# Side-chain replacements in an antibody Fv against a DUF2190 protein

The target is a DUF2190 domain-containing protein from Eubacteriales.

Target sequence: MSKVSFEDIGAVIATFAAQDSVKPGQVVKIAANGQVGACSAKDAFAGQAQSVRGGFAGVQVKGFLTVSTTGTVNLGRVSLEADGTGGVQAATTGGVTALVVSVDSAAKTAVICL

Starting Fv, with VH and VL each numbered sequentially: VH: QVQLQESGPGLVKPSETLSLTCTVSGFSMSDYFLHWVRQAPGKGLEWLGVIESSGYTFYNTPFTSRLTISVDTSKNQFSLKLSSVTAADTAVYYCARTDSGAFIHWGQGTLVTVSS VL: EIVLTQSPDFQSVTPKEKVTITCRASQSDGIFLHWYQQKPDQSPKLLIKHASELESGIPSRFSGSGSGTDFTLTINSLEAEDAATYYCQQMGGYPRTFGQGTKLEIK

Predicted starting complex, target first:
Amino acid sequence: MSKVSFEDIGAVIATFAAQDSVKPGQVVKIAANGQVGACSAKDAFAGQAQSVRGGFAGVQVKGFLTVSTTGTVNLGRVSLEADGTGGVQAATTGGVTALVVSVDSAAKTAVICL
Amino acid sequence: QVQLQESGPGLVKPSETLSLTCTVSGFSMSDYFLHWVRQAPGKGLEWLGVIESSGYTFYNTPFTSRLTISVDTSKNQFSLKLSSVTAADTAVYYCARTDSGAFIHWGQGTLVTVSS
Amino acid sequence: EIVLTQSPDFQSVTPKEKVTITCRASQSDGIFLHWYQQKPDQSPKLLIKHASELESGIPSRFSGSGSGTDFTLTINSLEAEDAATYYCQQMGGYPRTFGQGTKLEIK
């Protein structure tokens, strides 16, 4: 029986200096040259912090991500924005185009591809 | 407004434990790295250690056996304990919070003298 | 451990002159070097972060440059209030380290 796995397929991870408040699992934005920061609600995010140590974060900027969600997030190619808590929500204007491949409404998560 | 304030005894006897508390306000301690830095009279700045927002601690090499940094979130405080002090530990002690690795917020400092 | 060496240790300077202070790292630090000013009996004050980013509220006569191992703080037209001790600091690794300091005095 074949399984489809989204983990680590086509992932691009780069190291950035990180604001102290950045935590693993959060979507992050570019705050300055070589630096990422925590998102406010409605921010266009650059990726998801995968690891944080010593003031640096490994940030996944491409590939499949499991993110927390606020509100309804539809399957397919949609616009997303940060929800202000480290997850994502449907963008009302602008946002980041992503492919949403699964949604877990009970867990409040989605798998997206950037 | 972000504020940090050191408190504790100004005089400590040799071989005893130096214990300081930093009381913070204007930010959530769980979101920031919190540091201790000291400055011996007439000397430069010496970084002692950090407690990261995750709870991870790192102590500067000369202090790994003597230094403990801990937090008490219910009191908005983090602390320094330095055991087995000598006259070489006489300094102004600063607590500080970073933002992206830069020390932007400092306490006013407290002088601790180690003397019999 | 990244050792930071500042030059000079001390400089007596005339107002309005350009002042250059250097900081050399024992290994590459990228752009993750910060500069502080400390006046007597005061806490250090952040001037420059990430080698060249001027901190909010700091006069534009201050600037920073460099990357890797060689960094420079420049005061373009020295004012009397700039008499202080200046420190560089790295965040490229643990332990965090400071340079030994550069004291500027007014002639």
């Amino acid at each position: 029986m074949s399984k489809v796995s989204f983990e680590d397929i086509g992932a691009v991870i780069a190291t950035f200096a990180a604001q102290d408040s950045v935590k693993p699992g959060q979507v992050v934005k570019i705050a300055a040259n070589g630096q990422v920061g925590a998102c406010s609600a409605k921010d266009a995010f650059a990726g998801q912090a995968q690891s944080v140590r010593g003031g640096f974060a490994g940030v996944q900027v491409k590939g499949f991500l499991t993110v927390s969600t606020t509100g309804t997030v539809n399957l397919g190619r949609v616009s997303l924005e940060a929800d202000g808590t480290g997850g994502v929500q449907a963008a009302t204007t602008g946002g980041v185009t992503a492919l949403v491949v699964s949604v877990d409404s009970a867990a409040k998560t989605a798998v997206i591809c950037l | 407004q972000v504020q940090l304030q050191e408190s504790g005894p100004g005089l400590v006897k040799p071989s005893e434990t130096l214990s300081l508390t930093c009381t913070v306000s204007g930010f959530s301690m769980s979101d920031y790295f919190l540091h201790w830095v000291r400055q011996a009279p007439g000397k430069g700045l010496e970084w002692l250690g950090v407690i990261e927002s995750s709870g991870y601690t790192f102590y500067n090499t000369p202090f790994t056996s003597r230094l403990t940094i801990s937090v008490d979130t219910s009191k908005n405080q983090f602390s320094l304990k330095l055991s087995s002090v000598t006259a070489a530990d006489t300094a102004v002690y600063y607590c500080a919070r970073t933002d992206s690795g830069a020390f932007i917020h400092w306490g006013q400092g407290t002088l601790v003298t180690v003397s019999s | 451990e990244i050792v930071l060496t500042q030059s000079p240790d001390f400089q007596s300077v005339t107002p309005k002159e350009k002042v250059t202070i250097t900081c050399r790292a024992s290994q590459s630090d990228g752009i993750f070097l910060h500069w502080y000013q400390q006046k007597p009996d005061q806490s250090p004050k952040l001037l420059i972060k990430h080698a060249s980013e001027l901190e909010s509220g700091i006069p534009s006569r201050f600037s920073g440059s460099g990357s890797g191992t060689d960094f420079t703080l420049t005061i373009n037209s020295l004012e009397a209030e700039d008499a202080a001790t200046y420190y560089c600091q790295q965040m490229g690794g643990y332990p965090r380290t400071f340079g030994q300091g550069t004291k500027l005095e007014i002639k």

Every structure and binding outcome here is a computed prediction, not a measurement.

## VH F33 to E

What happens with F to E at position 33 of VH? The model rates this design far less likely to bind than the start, which remains the working design. F33, in CDR-H1, rests against target D20 and G55 and hydrogen bonds to D20 through its backbone. The variant has no reliable predicted pose, but glutamate presumably gives up that packing while bringing two negative charges together.

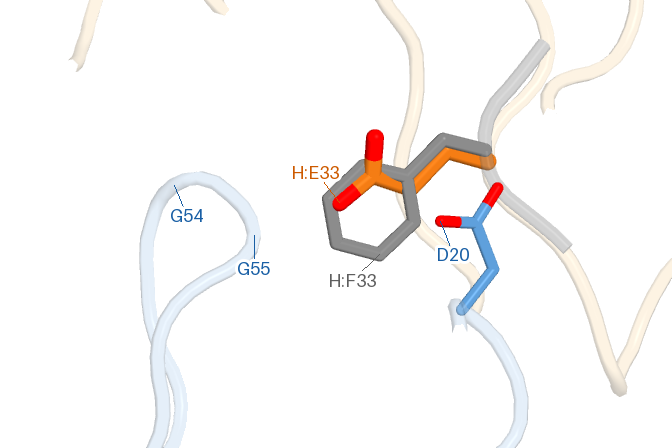
VH F to E at position 33, overlaid on the working pose, with the old side chain gray, the new one orange, and target D20, G54 and G55 blue. Each close-up shows one of several predicted models, with close polar atoms joined by dashes; the text follows the consensus of the predictions, so the two can differ.

## VH F33 to P

How about F to P at the same position? Binding is again far less likely by the model, which cannot place the variant with confidence. Proline lacks both the aromatic ring and a backbone NH, so it may cost the packing and the hydrogen bond to target D20 together.

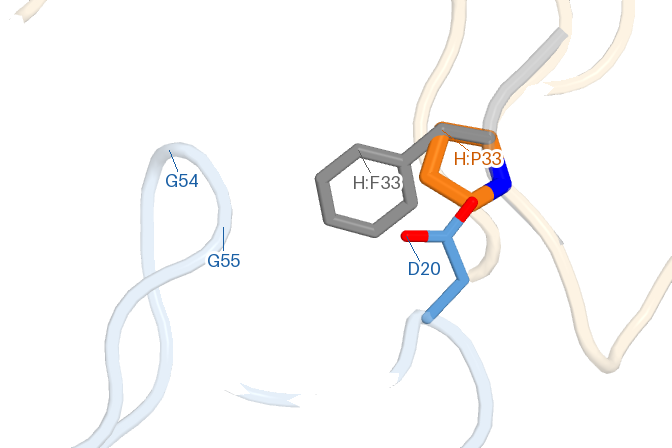
VH F to P at position 33, overlaid on the working pose beside target D20, G54 and G55.

## VL F32 to G

What does F to G at position 32 of VL do? It lowers the predicted chance of binding. This CDR-L1 ring lies against target A17 and F56, a small hydrophobic patch. The new contacts are uncertain, but glycine has no side chain and probably leaves the patch uncovered.

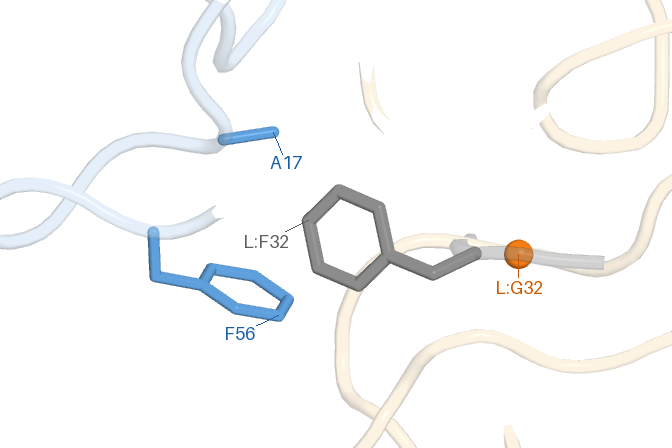
VL F to G at position 32, overlaid on the working pose with target A17 and F56.

## VH G101 to K

How does G to K at position 101 of VH fare? The design is less likely to bind, by the model. G101, in CDR-H3, only grazes target D20. Although lysine could in principle pair with that acid, no dependable pose emerges, and there may be too little room for a long side chain.

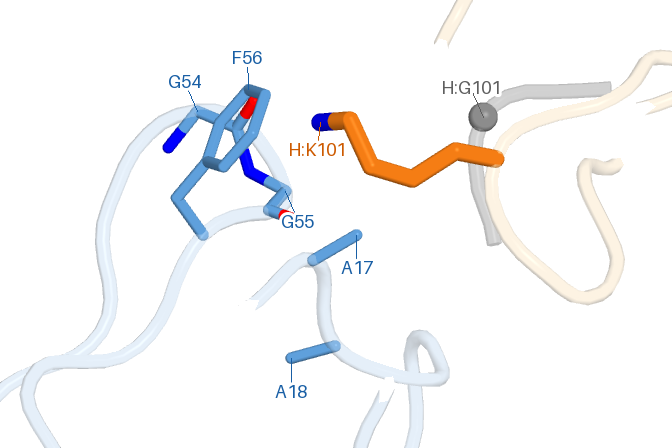
VH G to K at position 101, superimposed on the working pose near target A17, A18, G54, G55 and F56.

## VH D31 to E

Does D to E at position 31 of VH make a difference? Yes, the model finds binding less likely. D31, in CDR-H1, forms a salt bridge with target K23 and sits against S21, their backbones hydrogen bonded. Glutamate keeps the charge but adds a carbon, so reach may matter here, though the variant's geometry is too uncertain to confirm it.

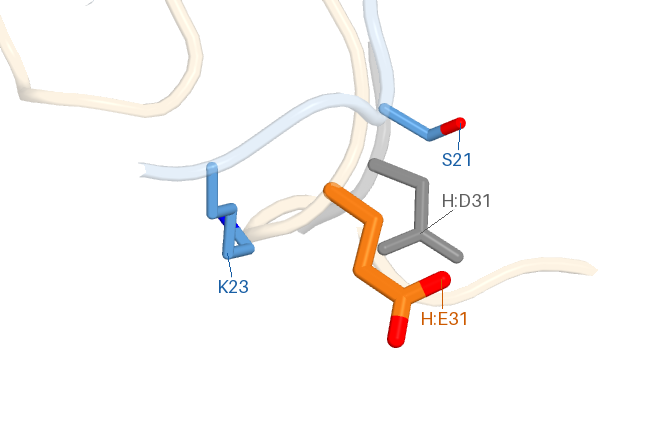
VH D to E at position 31, with target S21 and K23.

## VH S53 to I

What follows from S to I at position 53 of VH? The modelled likelihood of binding falls. S53, in CDR-H2, hydrogen bonds to the backbone of target D20. Isoleucine has no hydroxyl and adds branched bulk, either of which could account for the drop, but its placement is unresolved.

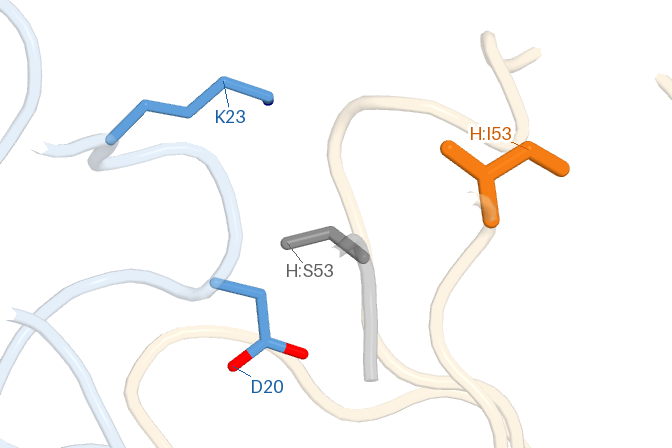
VH S to I at position 53, overlaid on the working pose beside target D20 and K23.

## VL H50 to G

And H to G at position 50 of VL? This design is predicted to be less likely to bind. H50, in CDR-L2, makes a hydrogen bond to target Q35. There is no trustworthy pose to inspect, but removing the side chain presumably removes that bond.

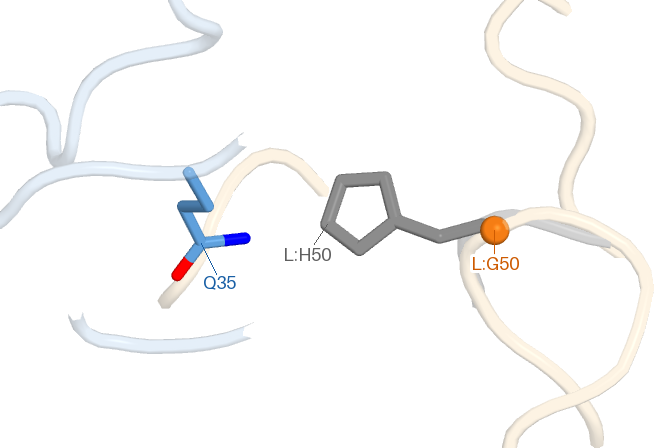
VL H to G at position 50, superimposed on the working pose with target Q35.

## VL H50 to Q

What about H to Q at position 50 instead? The model also judges it less likely to bind than the working design, and leaves its contacts in doubt. Glutamine can form hydrogen bonds, so polarity alone seems insufficient. Histidine's rigid ring may present its nitrogen to target Q35 at a more suitable angle.

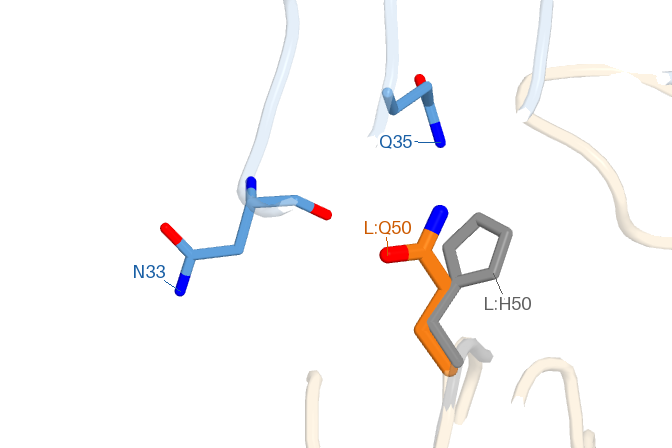
VL H to Q at position 50, overlaid on the working pose near target N33 and Q35.

## VH F33 to W

How does the model respond to F to W at position 33 of VH? It rates binding far less likely and settles on no clear arrangement. Tryptophan is still aromatic, but its larger ring may not fit where phenylalanine meets target D20 and G55. Together with glutamate and proline, it suggests a site closely matched to phenylalanine's shape.

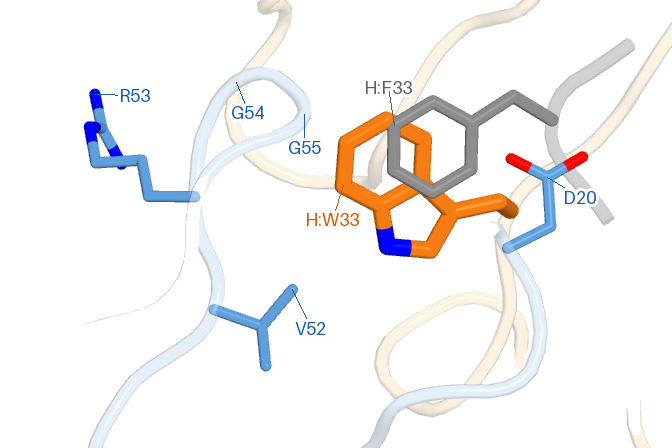
VH F to W at position 33, with target D20, V52, R53, G54 and G55.

## VL F32 to V

Where does F to V at position 32 of VL lead? To a design less likely to bind, according to the model. Valine is hydrophobic but short, and probably cannot cover target A17 and F56 as the ring does. That reading fits the glycine result too, although neither variant has a well-defined pose.

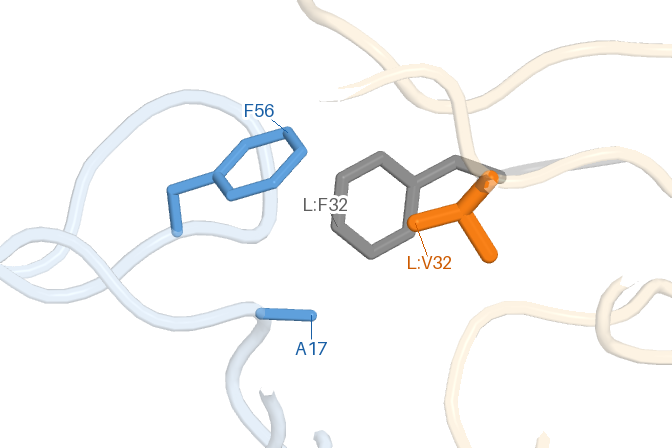
VL F to V at position 32, beside target A17 and F56.

## VL M91 to K

What is the effect of M to K at position 91 of VL? The predicted chance of binding drops sharply. M91, in CDR-L3, nestles against target G55 and F56. Lysine is similarly long and flexible, but would likely bury a charge in this nonpolar contact. The model offers no firm placement against which to check that.

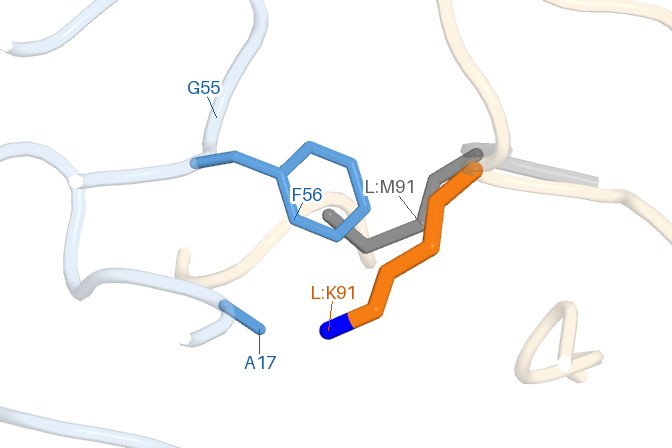
VL M to K at position 91, overlaid on the working pose with target A17, G55 and F56.

## VL F32 to W

What comes of F to W at position 32 of VL? The variant is more likely to bind, by the model, and becomes the working design. W32 keeps the contacts with target A17 and F56, while VL E53 gains a hydrogen bond to target Q35. With glycine and valine ranking below phenylalanine and tryptophan above it, this patch appears to favor a broad aromatic surface.

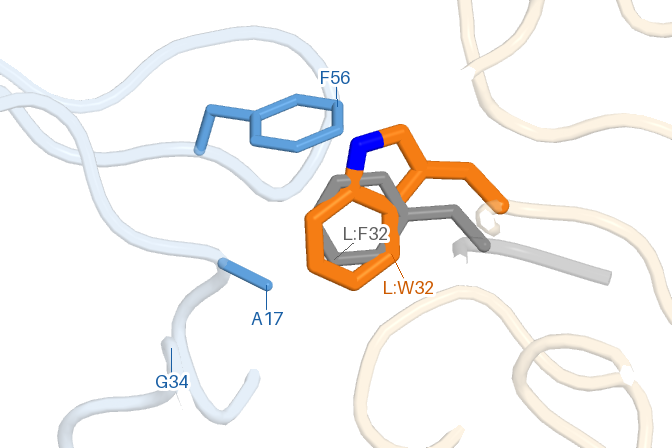
VL F to W at position 32, with target A17, G34 and F56.

## VH S100 to V

How does S to V at position 100 of VH compare? The model finds binding more likely, so V100 joins VL W32 in the working design. Just before the replacement, this CDR-H3 serine hydrogen bonds through its backbone to target D20. Valine instead presses against target A18, Q19 and Q35, and the bond from VL E53 to Q35 disappears. The added packing seems to outweigh the lost polar contacts.

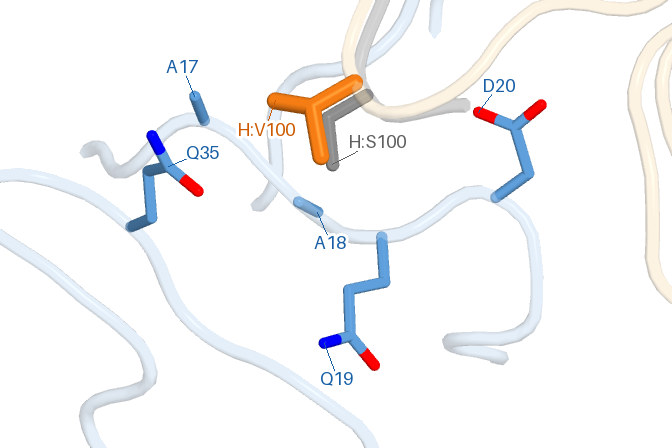
VH S to V at position 100, among target A17, A18, Q19, D20 and Q35.

## VL G92 to F

What does G to F at position 92 of VL bring? Binding is about as likely as before in the model, and the working design keeps glycine. Either residue at this CDR-L3 position only brushes target F56, and with phenylalanine, VL M91 loses its contact with target G55. The extra ring apparently finds little to rest on.

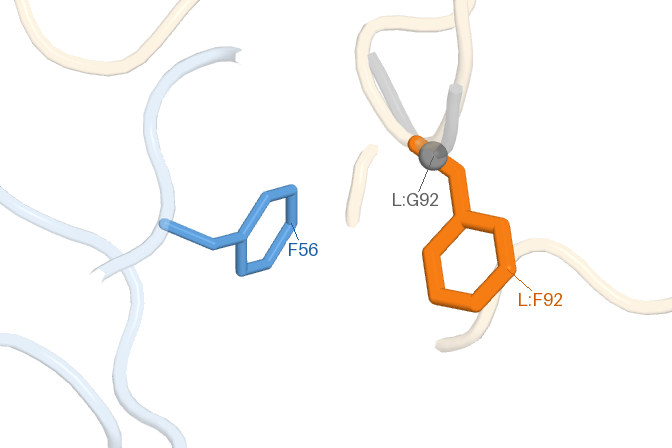
VL G to F at position 92, near target F56.

## VL R96 to H

How does R to H at position 96 of VL turn out? It is less likely to bind, by the model, so arginine stays. R96 reaches from CDR-L3 to hydrogen bond with the backbone of target G54, whereas histidine hardly meets that residue. VH F33 also loses its packing against target G55. Histidine is probably too short to hold this target loop in place.

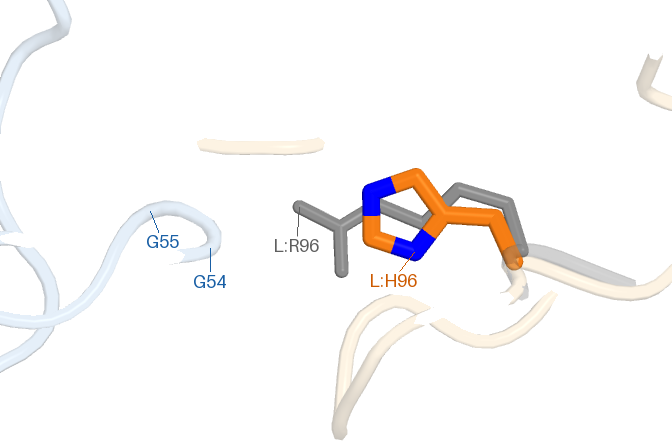
VL R to H at position 96, with target G54 and G55.

## VH S54 to D

What happens with S to D at position 54 of VH? The predicted likelihood of binding rises, and the replacement is carried forward. The CDR-H2 serine makes only glancing contact with target R53, while aspartate forms a salt bridge with it. VH E52 already pairs with that arginine and VH Y56 lies against it, so another acid plausibly complements its positive charge more fully.

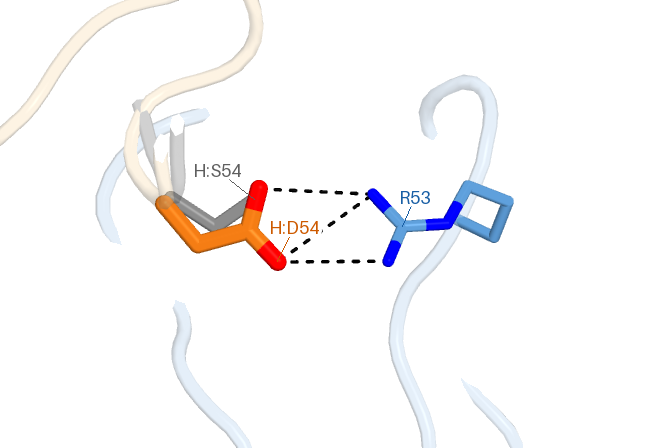
VH S to D at position 54, beside target R53.

## The resulting design

The best design overall combines F to W at position 32 of VL with S to V at position 100 and S to D at position 54 of VH. The model rates it far more likely to bind than the start, with moderate confidence in the interface.

Final sequence: VH: QVQLQESGPGLVKPSETLSLTCTVSGFSMSDYFLHWVRQAPGKGLEWLGVIESDGYTFYNTPFTSRLTISVDTSKNQFSLKLSSVTAADTAVYYCARTDVGAFIHWGQGTLVTVSS VL: EIVLTQSPDFQSVTPKEKVTITCRASQSDGIWLHWYQQKPDQSPKLLIKHASELESGIPSRFSGSGSGTDFTLTINSLEAEDAATYYCQQMGGYPRTFGQGTKLEIK

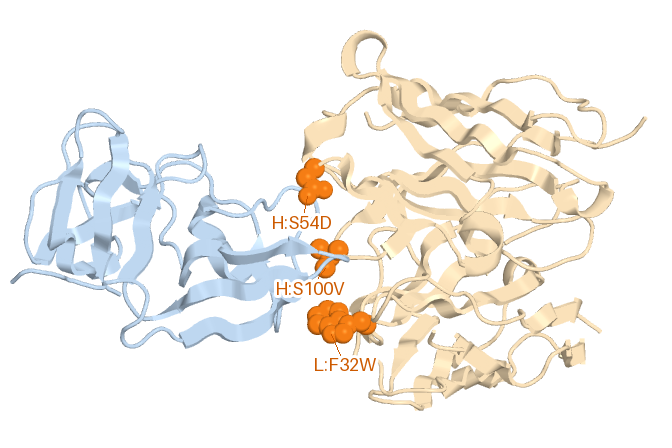
The final complex, with the target pale blue, the binder pale orange, and side chains that differ from the start as orange spheres.

## What this target wants from a binder

The predictions favor nonpolar side chains sized to their sites. Phenylalanine at VH 33, against target D20 and G55, and methionine at VL 91, against target G55 and F56, are the costliest to replace among those tried. Tryptophan at VL 32 covers target A17 and F56, and also Q35 in the final model, while compact valine at VH 100 suits target A18, Q19 and Q35.

Around that packing, they favor acids facing the target's basic residues: VH D31 at K23, and VH E52 and D54 at R53. They also favor keeping the hydrogen bonds from VH S53 and VL R96 to the target's backbone, and from VL H50 to target Q35.

The changes to avoid, by the model, are an acid, proline or larger ring at VH 33, lysine at VL 91 or VH 101, and small residues at VL 32. Even similar chemistry deserves caution at the polar contacts, where length and shape appear to count alongside charge.